A minibinder for an MmcQ/YjbR family protein

Our target is a DNA-binding protein of the MmcQ/YjbR family, or possibly one domain of it. Its binding site combines an exposed strand, a patch of aromatic and aliphatic side chains, and several positive charges.

Here is the target sequence: MLTFERVKEIVLAYPDTEETTSWDARSFKVNGKVILFWNPTHDAPVFKVSFEERDFLLEVDPDTFFTTDHHRPWPLILARPARVDMDWVKANIDQVWRAQVKKRTLKAWDGASLQA

And here is the minibinder we start from: GFEEVAKKIGEAVLKLLKENNGNVDEEDVEDKIVEVVKENPEFEILSLKVSLERDEDGKVLKASIEIILLKKGMASYNLEVSSDGKIIIERVR

Structure prediction before any mutation:
């Protein structure tokens, strides 16, 4: 089962990330842009995805992924913590962080990964 | 509200373009936008995409900005900022 604390551990392992609050939801940011939220009403993570990927996931895996009227107009998807695949979660966080972090930080991160 | 922050973003990007004679990249424009939003702390950026149109010398002619801002709800805007001083703001959602 995915927990907020597990998501926090994954996100904060990336450089330049921070935990914050968006409205009443706990959230994480990098370089001034949101990575994801933890929705308090559904007790579930809200991930950033393209509209196309969201619509695909809702169609092929509706037992895991869902949306709400609040989230539907935006490129966001919710996932049920008891069902979502951890590899999917890690991949989403990685790609969102890579898309939003400053170029210098990304180069340093990739350079450190090659040396390890 | 949202419109005031979108106007501040457009004005700040225009100033950036003028002060640098259009010699900026996408990250410079993004950094300016992040700075403006930080000065208005009730707002946050959900997503931001900057596209730059350049002349033959590589100087920016127009910055196109897609931004989703959060507060009590969400709003999406497209901005076009031209180096001749024209700012167009369109609310998408």
């Amino acid at each position: 089962m995915l927990t907020f604390e597990r998501v926090k551990e994954i996100v904060l392992a990336y450089p330049d990330t921070e935990e914050t609050t968006s409205w009443d939801a706990r959230s994480f940011k990098v370089n001034g842009k949101v990575i994801l939220f933890w929705n308090p009403t559904h007790d579930a993570p809200v991930f950033k995805v393209s509209f196309e990927e969201r619509d695909f996931l809702l169609e092929v895996d509706p037992d895991t992924f869902f949306t709400t009227d609040h989230h539907r107009p935006w490129p966001l998807i919710l996932a049920r913590p008891a069902r979502v695949d951890m590899d999917w979660v890690k991949a989403n966080i990685d790609q969102v962080w890579r898309a939003q972090v400053k170029k210098r930080t990304l180069k340093a991160w990739d350079g450190a990964s090659l040396q390890a | 509200g949202f419109e005031e922050v979108a106007k501040k973003i457009g004005e700040a990007v225009l100033k950036l373009l003028k002060e640098n004679n259009g010699n900026v990249d996408e990250e410079d424009v993004e950094d300016k936008i992040v700075e403006v939003v930080k000065e208005n702390p009730e707002f946050e950026i959900l997503s931001l995409k900057v596209s730059l149109e350049r002349d033959e010398d590589g100087k920016v002619l127009k910055a196109s900005i897609e931004i989703i801002l959060l507060k009590k709800g969400m709003a999406s805007y497209n901005l076009e900022v031209s180096s001749d001083g024209k700012i167009i703001i369109e609310r998408v959602r």

On the target, K33 and V34 lie along that strand. W23, F37, F51, W74, P75 and L76 supply the hydrophobic surface, while K29, K48 and the stretch from K102 to R104 add positive charge.

The binder's first strand pairs with the target through a backbone hydrogen bond from its I45 to target V34. Its second and third strands lay I68, L70 and M74 against the hydrophobic surface, and its second helix faces target K33 and K103. Each step edits the current lead, meaning the best design so far. Every structure and binding effect here is a computational prediction, with nothing measured.

We begin with K71M, in a binder loop. Benchmarked against the current lead, this variant ranks about equally for predicted binding. The lysine's backbone hydrogen bonds to target W23, whereas methionine only grazes that residue. The bond appears to be worth little, and we stay with the starting design.

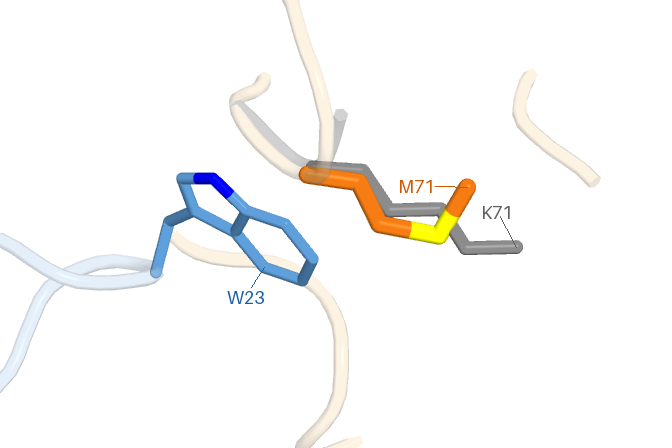
Binder edit K71M beside target W23, with the old side chain in gray, the new one in orange and the target in blue. The close-ups each come from a single predicted structure, whose polar contacts are dashed; the text follows the consensus of the predictions, so the two can differ.

Step two is L46V, on the first strand. Following this edit, modelled binding is essentially unaltered. Leucine rests against target V34, F37, K48 and L76. The shorter valine gives up that packing but keeps the backbone hydrogen bond to K48, which suggests that the side chain contributes less than its contacts imply. The lead is unchanged.

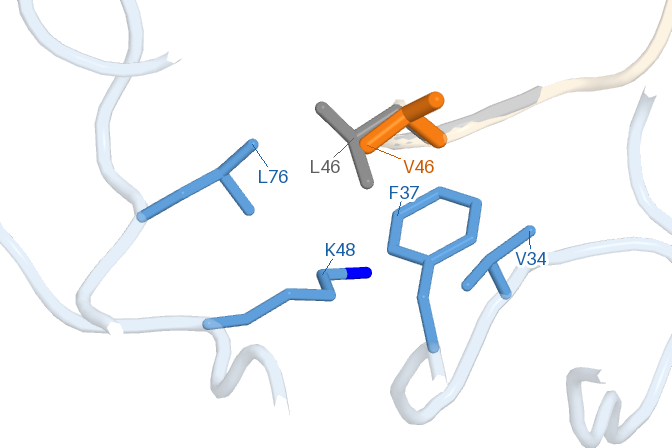
Binder edit L46V among target V34, F37, K48 and L76.

Next we pair E44T, on the first strand, with G73Q, in a loop. Predicted affinity stands about level with that of the current lead. Threonine loses the glutamate's hydrogen bond to target S22, and glutamine, like glycine, hardly meets target W23. The backbone of binder K72 gains a hydrogen bond to W23, so a loss and a gain may cancel. Neither edit is kept.

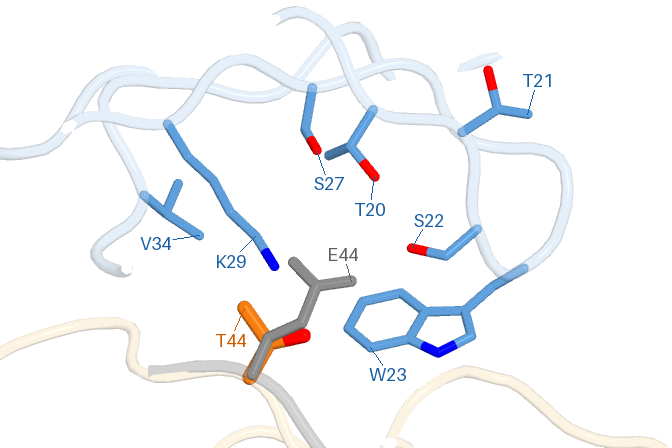
Binder edit E44T near target S22, W23, K29 and V34.

Step four puts I68R and L70Y into the second strand. Against the current lead, the variant ranks far lower for predicted binding. Isoleucine was covering target W74 and P75, and leucine target W23 and F37. The new complex cannot be placed reliably, so we have no new contacts to read. A charge and a bulkier, more polar ring plausibly fit this hydrophobic surface poorly, but we cannot divide the blame.

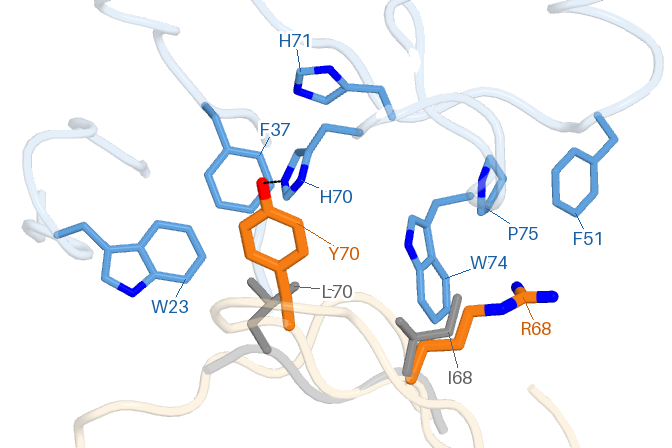
Binder edits I68R and L70Y with target W23, F37, W74 and P75.

Now take I68V together with M74F, on the third strand. Following these edits, computed binding is reduced. Valine still meets target W74 but no longer reaches P75. Phenylalanine keeps the methionine's partners, target H70, W74 and L76. The cost could come from the shorter reach of valine or from a rigid ring replacing a flexible chain.

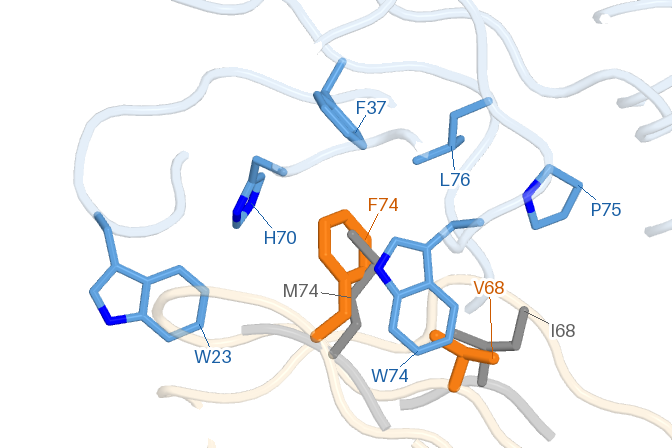
Binder edits I68V and M74F with target H70, W74, P75 and L76.

Step six is E27D, in the second helix. Predicted affinity after this edit stands above that of the current lead. Glutamate engaged only target K103. Aspartate nestles against K102, K103 and R104, hydrogen bonds to the backbone of K103 and R104, and forms a salt bridge with R104. Binder D25 and D28 also pair with that arginine, and the backbone of binder L48 bonds to target Q100, although binder R93 loses its bond to target P73. The shorter acid seems to let the helix settle against this basic stretch. We carry E27D forward.

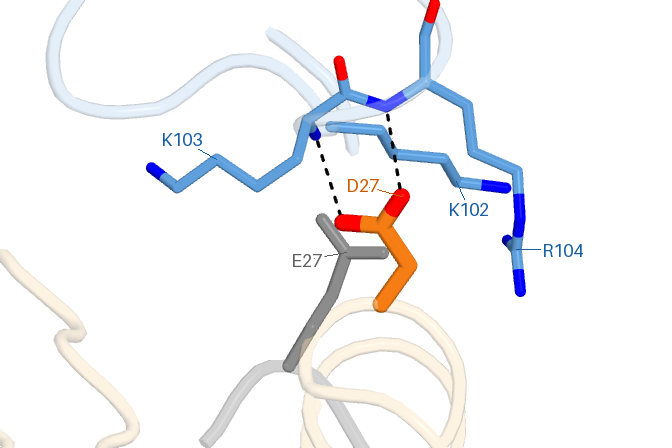
Binder edit E27D with target K102, K103 and R104.

We return to the loop with K71S. Benchmarked against the current lead, this variant ranks far higher for predicted binding. In this background lysine and serine both merely brush target W23, so the direct contact explains little. Elsewhere, binder K72 now leans on W23 while binder L70 leaves it, binder S76 meets target W74, and binder R93 regains its bond to the backbone of target P73. Perhaps a small residue lets the loop and its neighbours sit differently. K71S joins the lead.

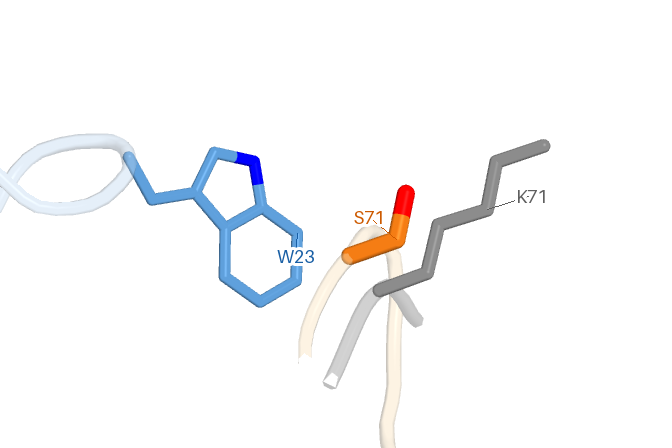
Binder edit K71S next to target W23.

Step eight is E30W, in the second helix. Following it, expected binding is about the same. Glutamate forms a salt bridge with target K33, whereas tryptophan spreads over K33 and the run from Q100 to K103. The broader packing apparently just makes up for the lost charge pair, and E30 stays.

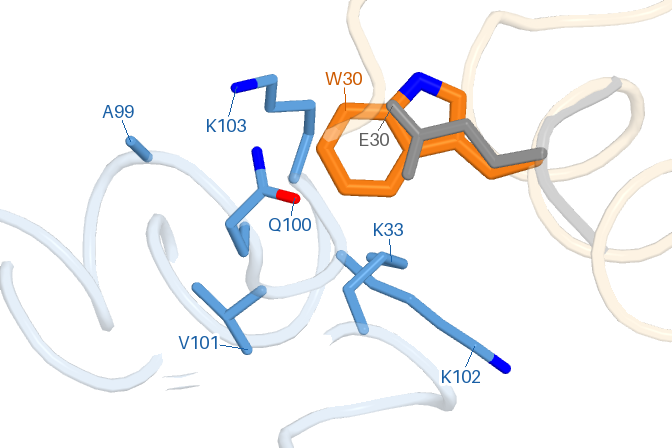
Binder edit E30W with target K33 and A99 through K103.

Next come D31Y, in the same helix, and R93Y, at the binder's C terminus. Modelled affinity stands below that of the current lead. Y31 gives up a salt bridge with target K102 and finds no stable partner. Y93 still lies against target F51 and W74, but lacks the arginine's hydrogen bond to the P73 backbone. It also reaches target P75, while binder I68 loses its hold on W74 and P75. Either edit could be responsible.

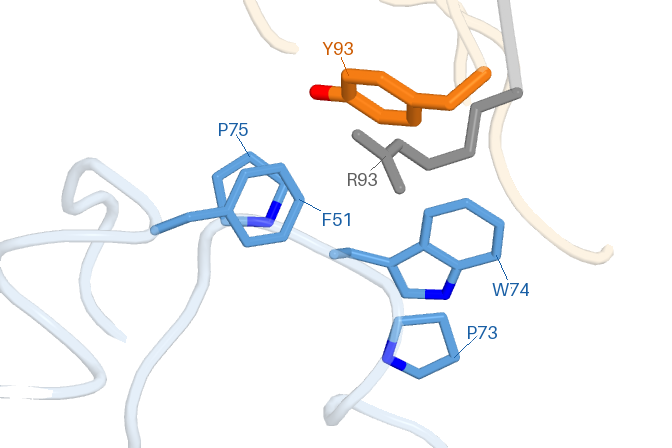
Binder edit R93Y with target F51, P73, W74 and P75.

Step ten is E44Q. Set against the current lead, the variant ranks lower for predicted binding. By now this first-strand glutamate has a salt bridge to target K29 as well as its hydrogen bond to S22. Glutamine, similar in size but neutral, only skims them, and binder D25 and D27 lose bonds to target R104. The charge probably matters here. E44T was tolerated alongside G73Q, but the lead at that point had no K29 bridge to lose.

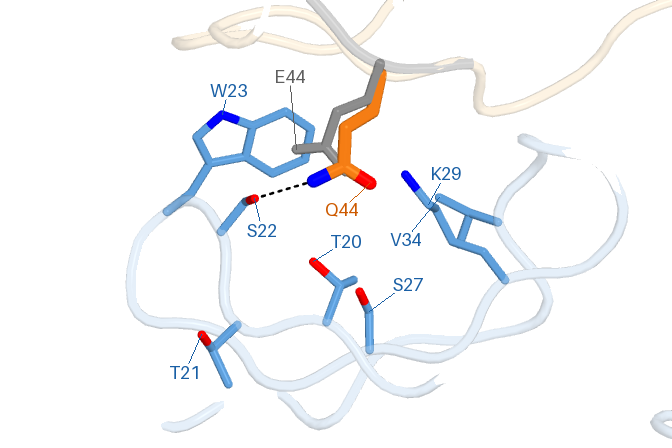
Binder edit E44Q with target T20, S22, S27, K29 and V34.

Further along the strand, we try L46E. Following this edit, predicted binding is effectively unchanged. Glutamate keeps the leucine's packing against target F37 and K48 and its backbone bond to K48. It leaves target L76, and exchanges packing on V34 for a hydrogen bond between backbones. This position seems tolerant even of a charge, and the lead stays as it is.

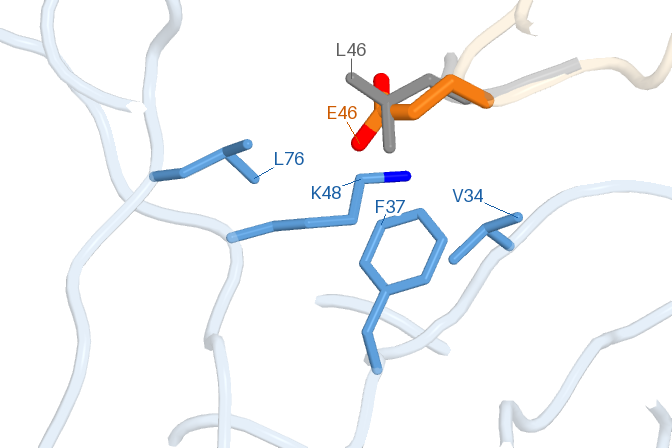
Binder edit L46E with target V34, F37, K48 and L76.

Step twelve is S71F. Computed affinity after this loop edit stands far below that of the current lead. Serine scarcely touched target W23, and phenylalanine has no lasting target contact, while binder R93 again loses its bond to target P73. Serine has now outranked both lysine and phenylalanine, and methionine was no better than lysine, which suggests that the loop prefers a small residue.

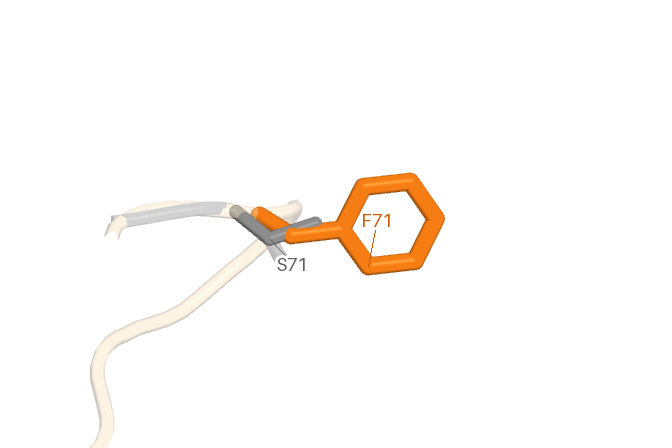
Binder edit S71F, with no target residue near enough to be drawn.

Back in the second helix, we make D31W. Compared with the current lead, it ranks lower for modelled binding. Tryptophan lies against target K102 but cannot replace the aspartate's salt bridge, and binder D25 and D27 lose bonds to target R104. Both variants with an aromatic residue here have fallen back, consistent with this acid helping to hold the helix against the basic stretch.

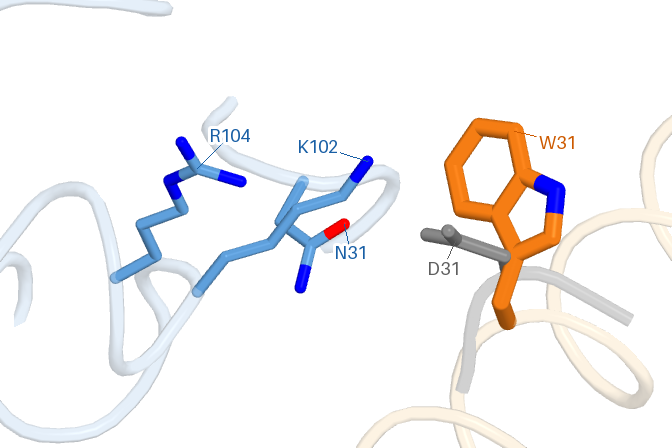
Binder edit D31W with target N31, K102 and R104.

Step fourteen combines L46V and L70M, on the first and second strands. Following the pair, predicted binding is enhanced. Valine again sheds the leucine's packing and keeps the backbone bond to target K48. Binder L70 was touching only target F37, and the longer, more flexible methionine reaches S22 as well. Since L46V alone was neutral, methionine is the tempting explanation, but that comparison used an earlier lead and we have not seen L70M alone. Both edits go forward.

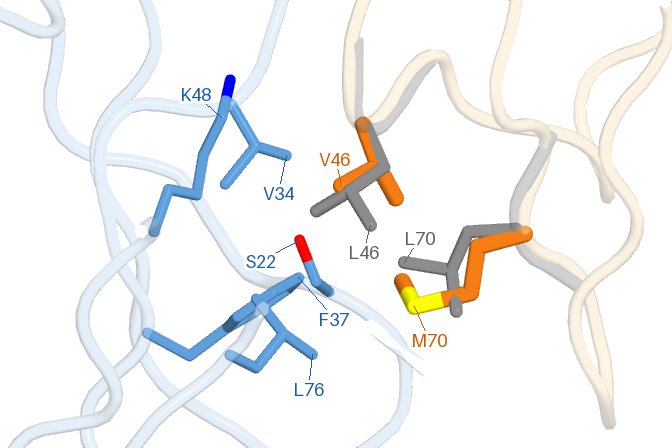
Binder edits L46V and L70M with target S22, V34, F37, K48 and L76.

Now we take D27S in the helix with M74R on the third strand. Expected affinity stands far below that of the current lead. Serine holds none of the aspartate's contacts with target K102 to R104, and binder D25 and D28 lose their bridges to R104. Arginine keeps target W74 but loses L76, and the whole binder shifts. Removing an acid and adding a base probably suits this positive site badly, though we cannot separate the two effects.

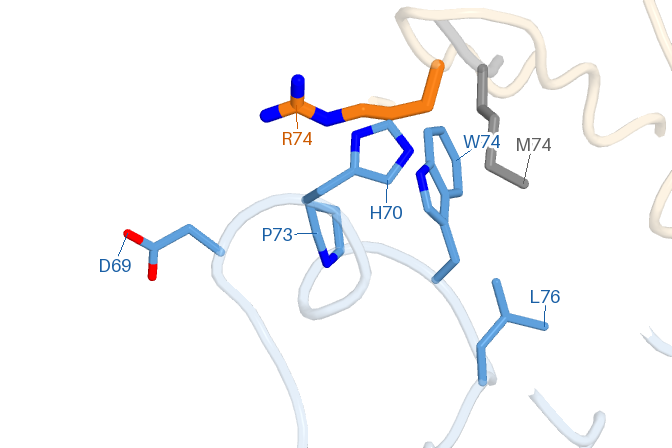
Binder edit M74R with target D69, H70, P73, W74 and L76.

Step sixteen is L48T, on the binder's first strand. Benchmarked against the current lead, it ranks lower for predicted binding. Threonine still contacts target K33, but the backbone hydrogen bond to target Q100 is gone, and binder M74 slips off target L76. The larger, nonpolar leucine may help to seat this strand, and we retain it.

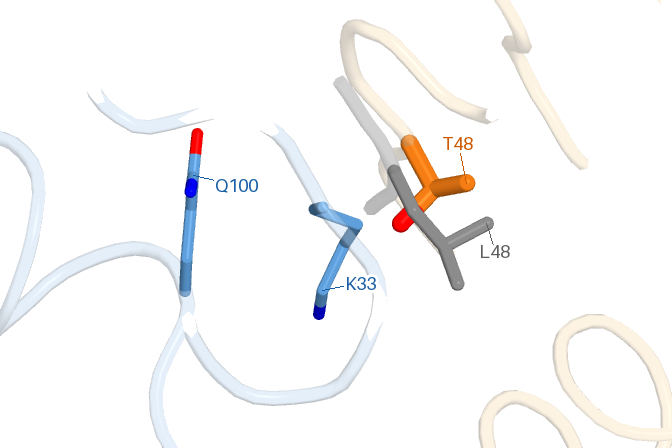
Binder edit L48T with target K33 and Q100.

On the second strand, we try M70Q. Following this edit, computed binding is practically unaltered. Glutamine keeps the methionine's contact with target F37 and loses the one with S22, while binder E44 gains packing against target K29. A flexible, uncharged chain of similar length appears to serve about as well. Methionine remains in the lead.

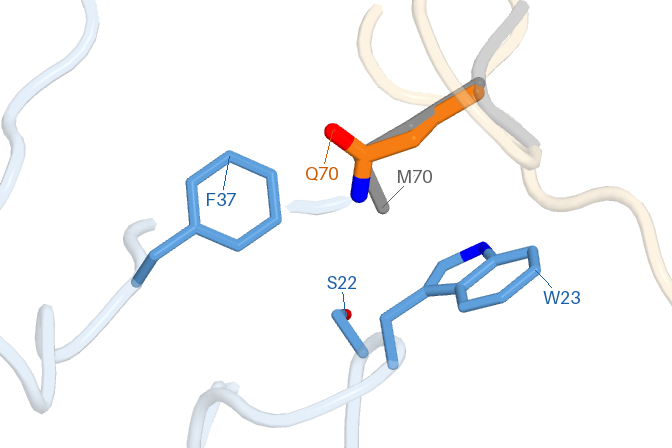
Binder edit M70Q with target S22, W23 and F37.

Step eighteen pairs V46L with its strand neighbour S47D. Predicted affinity stands roughly level with that of the current lead. Leucine recovers its packing on target V34, F37, K48 and L76, and aspartate turns the serine's hydrogen bond with K48 into a salt bridge. Binder M74, meanwhile, loses target L76. The richer contacts bring no clear gain, and neither edit is kept.

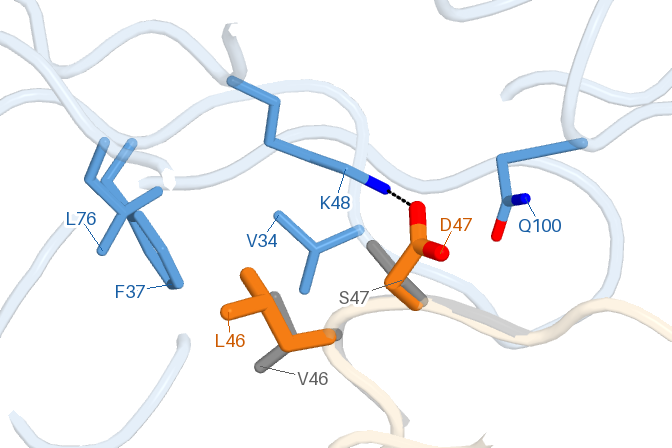
Binder edits V46L and S47D with target V34, F37, K48, L76 and Q100.

Next is M74I, on the third strand. Against the current lead, this variant ranks far lower for predicted binding. Methionine spans target W74 and L76, but isoleucine reaches only W74, and binder S47 loses its hydrogen bond to target K48. The previous step lost L76 without a net cost, so that contact is unlikely to be the whole story. Branching close to the backbone may fit poorly where a slender, flexible chain sat.

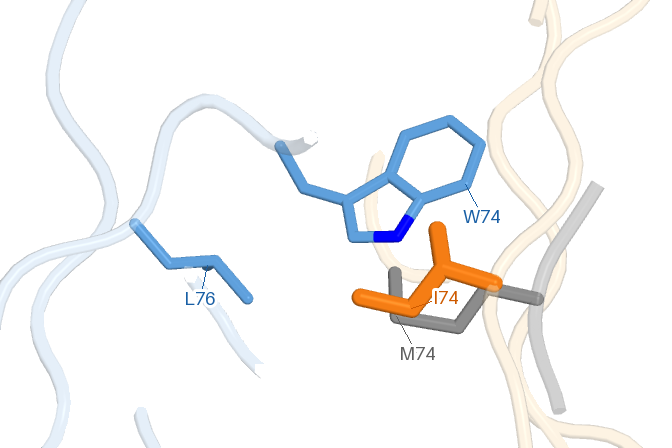
Binder edit M74I with target W74 and L76.

The best design overall is therefore the lead from step fourteen, carrying E27D, L46V, L70M and K71S. It ranks far above the start for predicted binding, and its interface is modelled with confidence.

Here is its sequence: GFEEVAKKIGEAVLKLLKENNGNVDEDDVEDKIVEVVKENPEFEIVSLKVSLERDEDGKVLKASIEIILMSKGMASYNLEVSSDGKIIIERVR

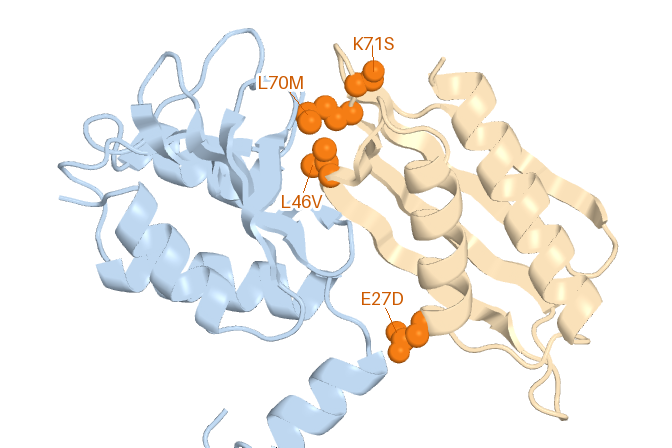
The whole final complex, with the target in pale blue, the binder in pale orange and the side chains that differ from the start as orange spheres.

So what does this target want from a binder? The predictions favor acids facing its basic stretch: a short aspartate at binder position 27, supported by D25, D28 and D31, against target K102 to R104. Along the first strand, where I45 pairs with the target backbone, they favor glutamate at 44 for target S22 and K29, and leucine at 48. Over the hydrophobic patch they favor methionine at binder position 74 and a flexible, uncharged methionine or glutamine at 70. Binder I68 and R93 also cover that patch, though neither was changed alone. In the loop they favor a small serine at 71, even though it hardly touches the target.

Binder positions 30 and 46 look forgiving. What the predictions disfavor is an aromatic residue at 31 or 71, glutamine at 44, threonine at 48 and isoleucine at 74. They also go strongly against both paired edits that bring a new arginine onto the hydrophobic patch.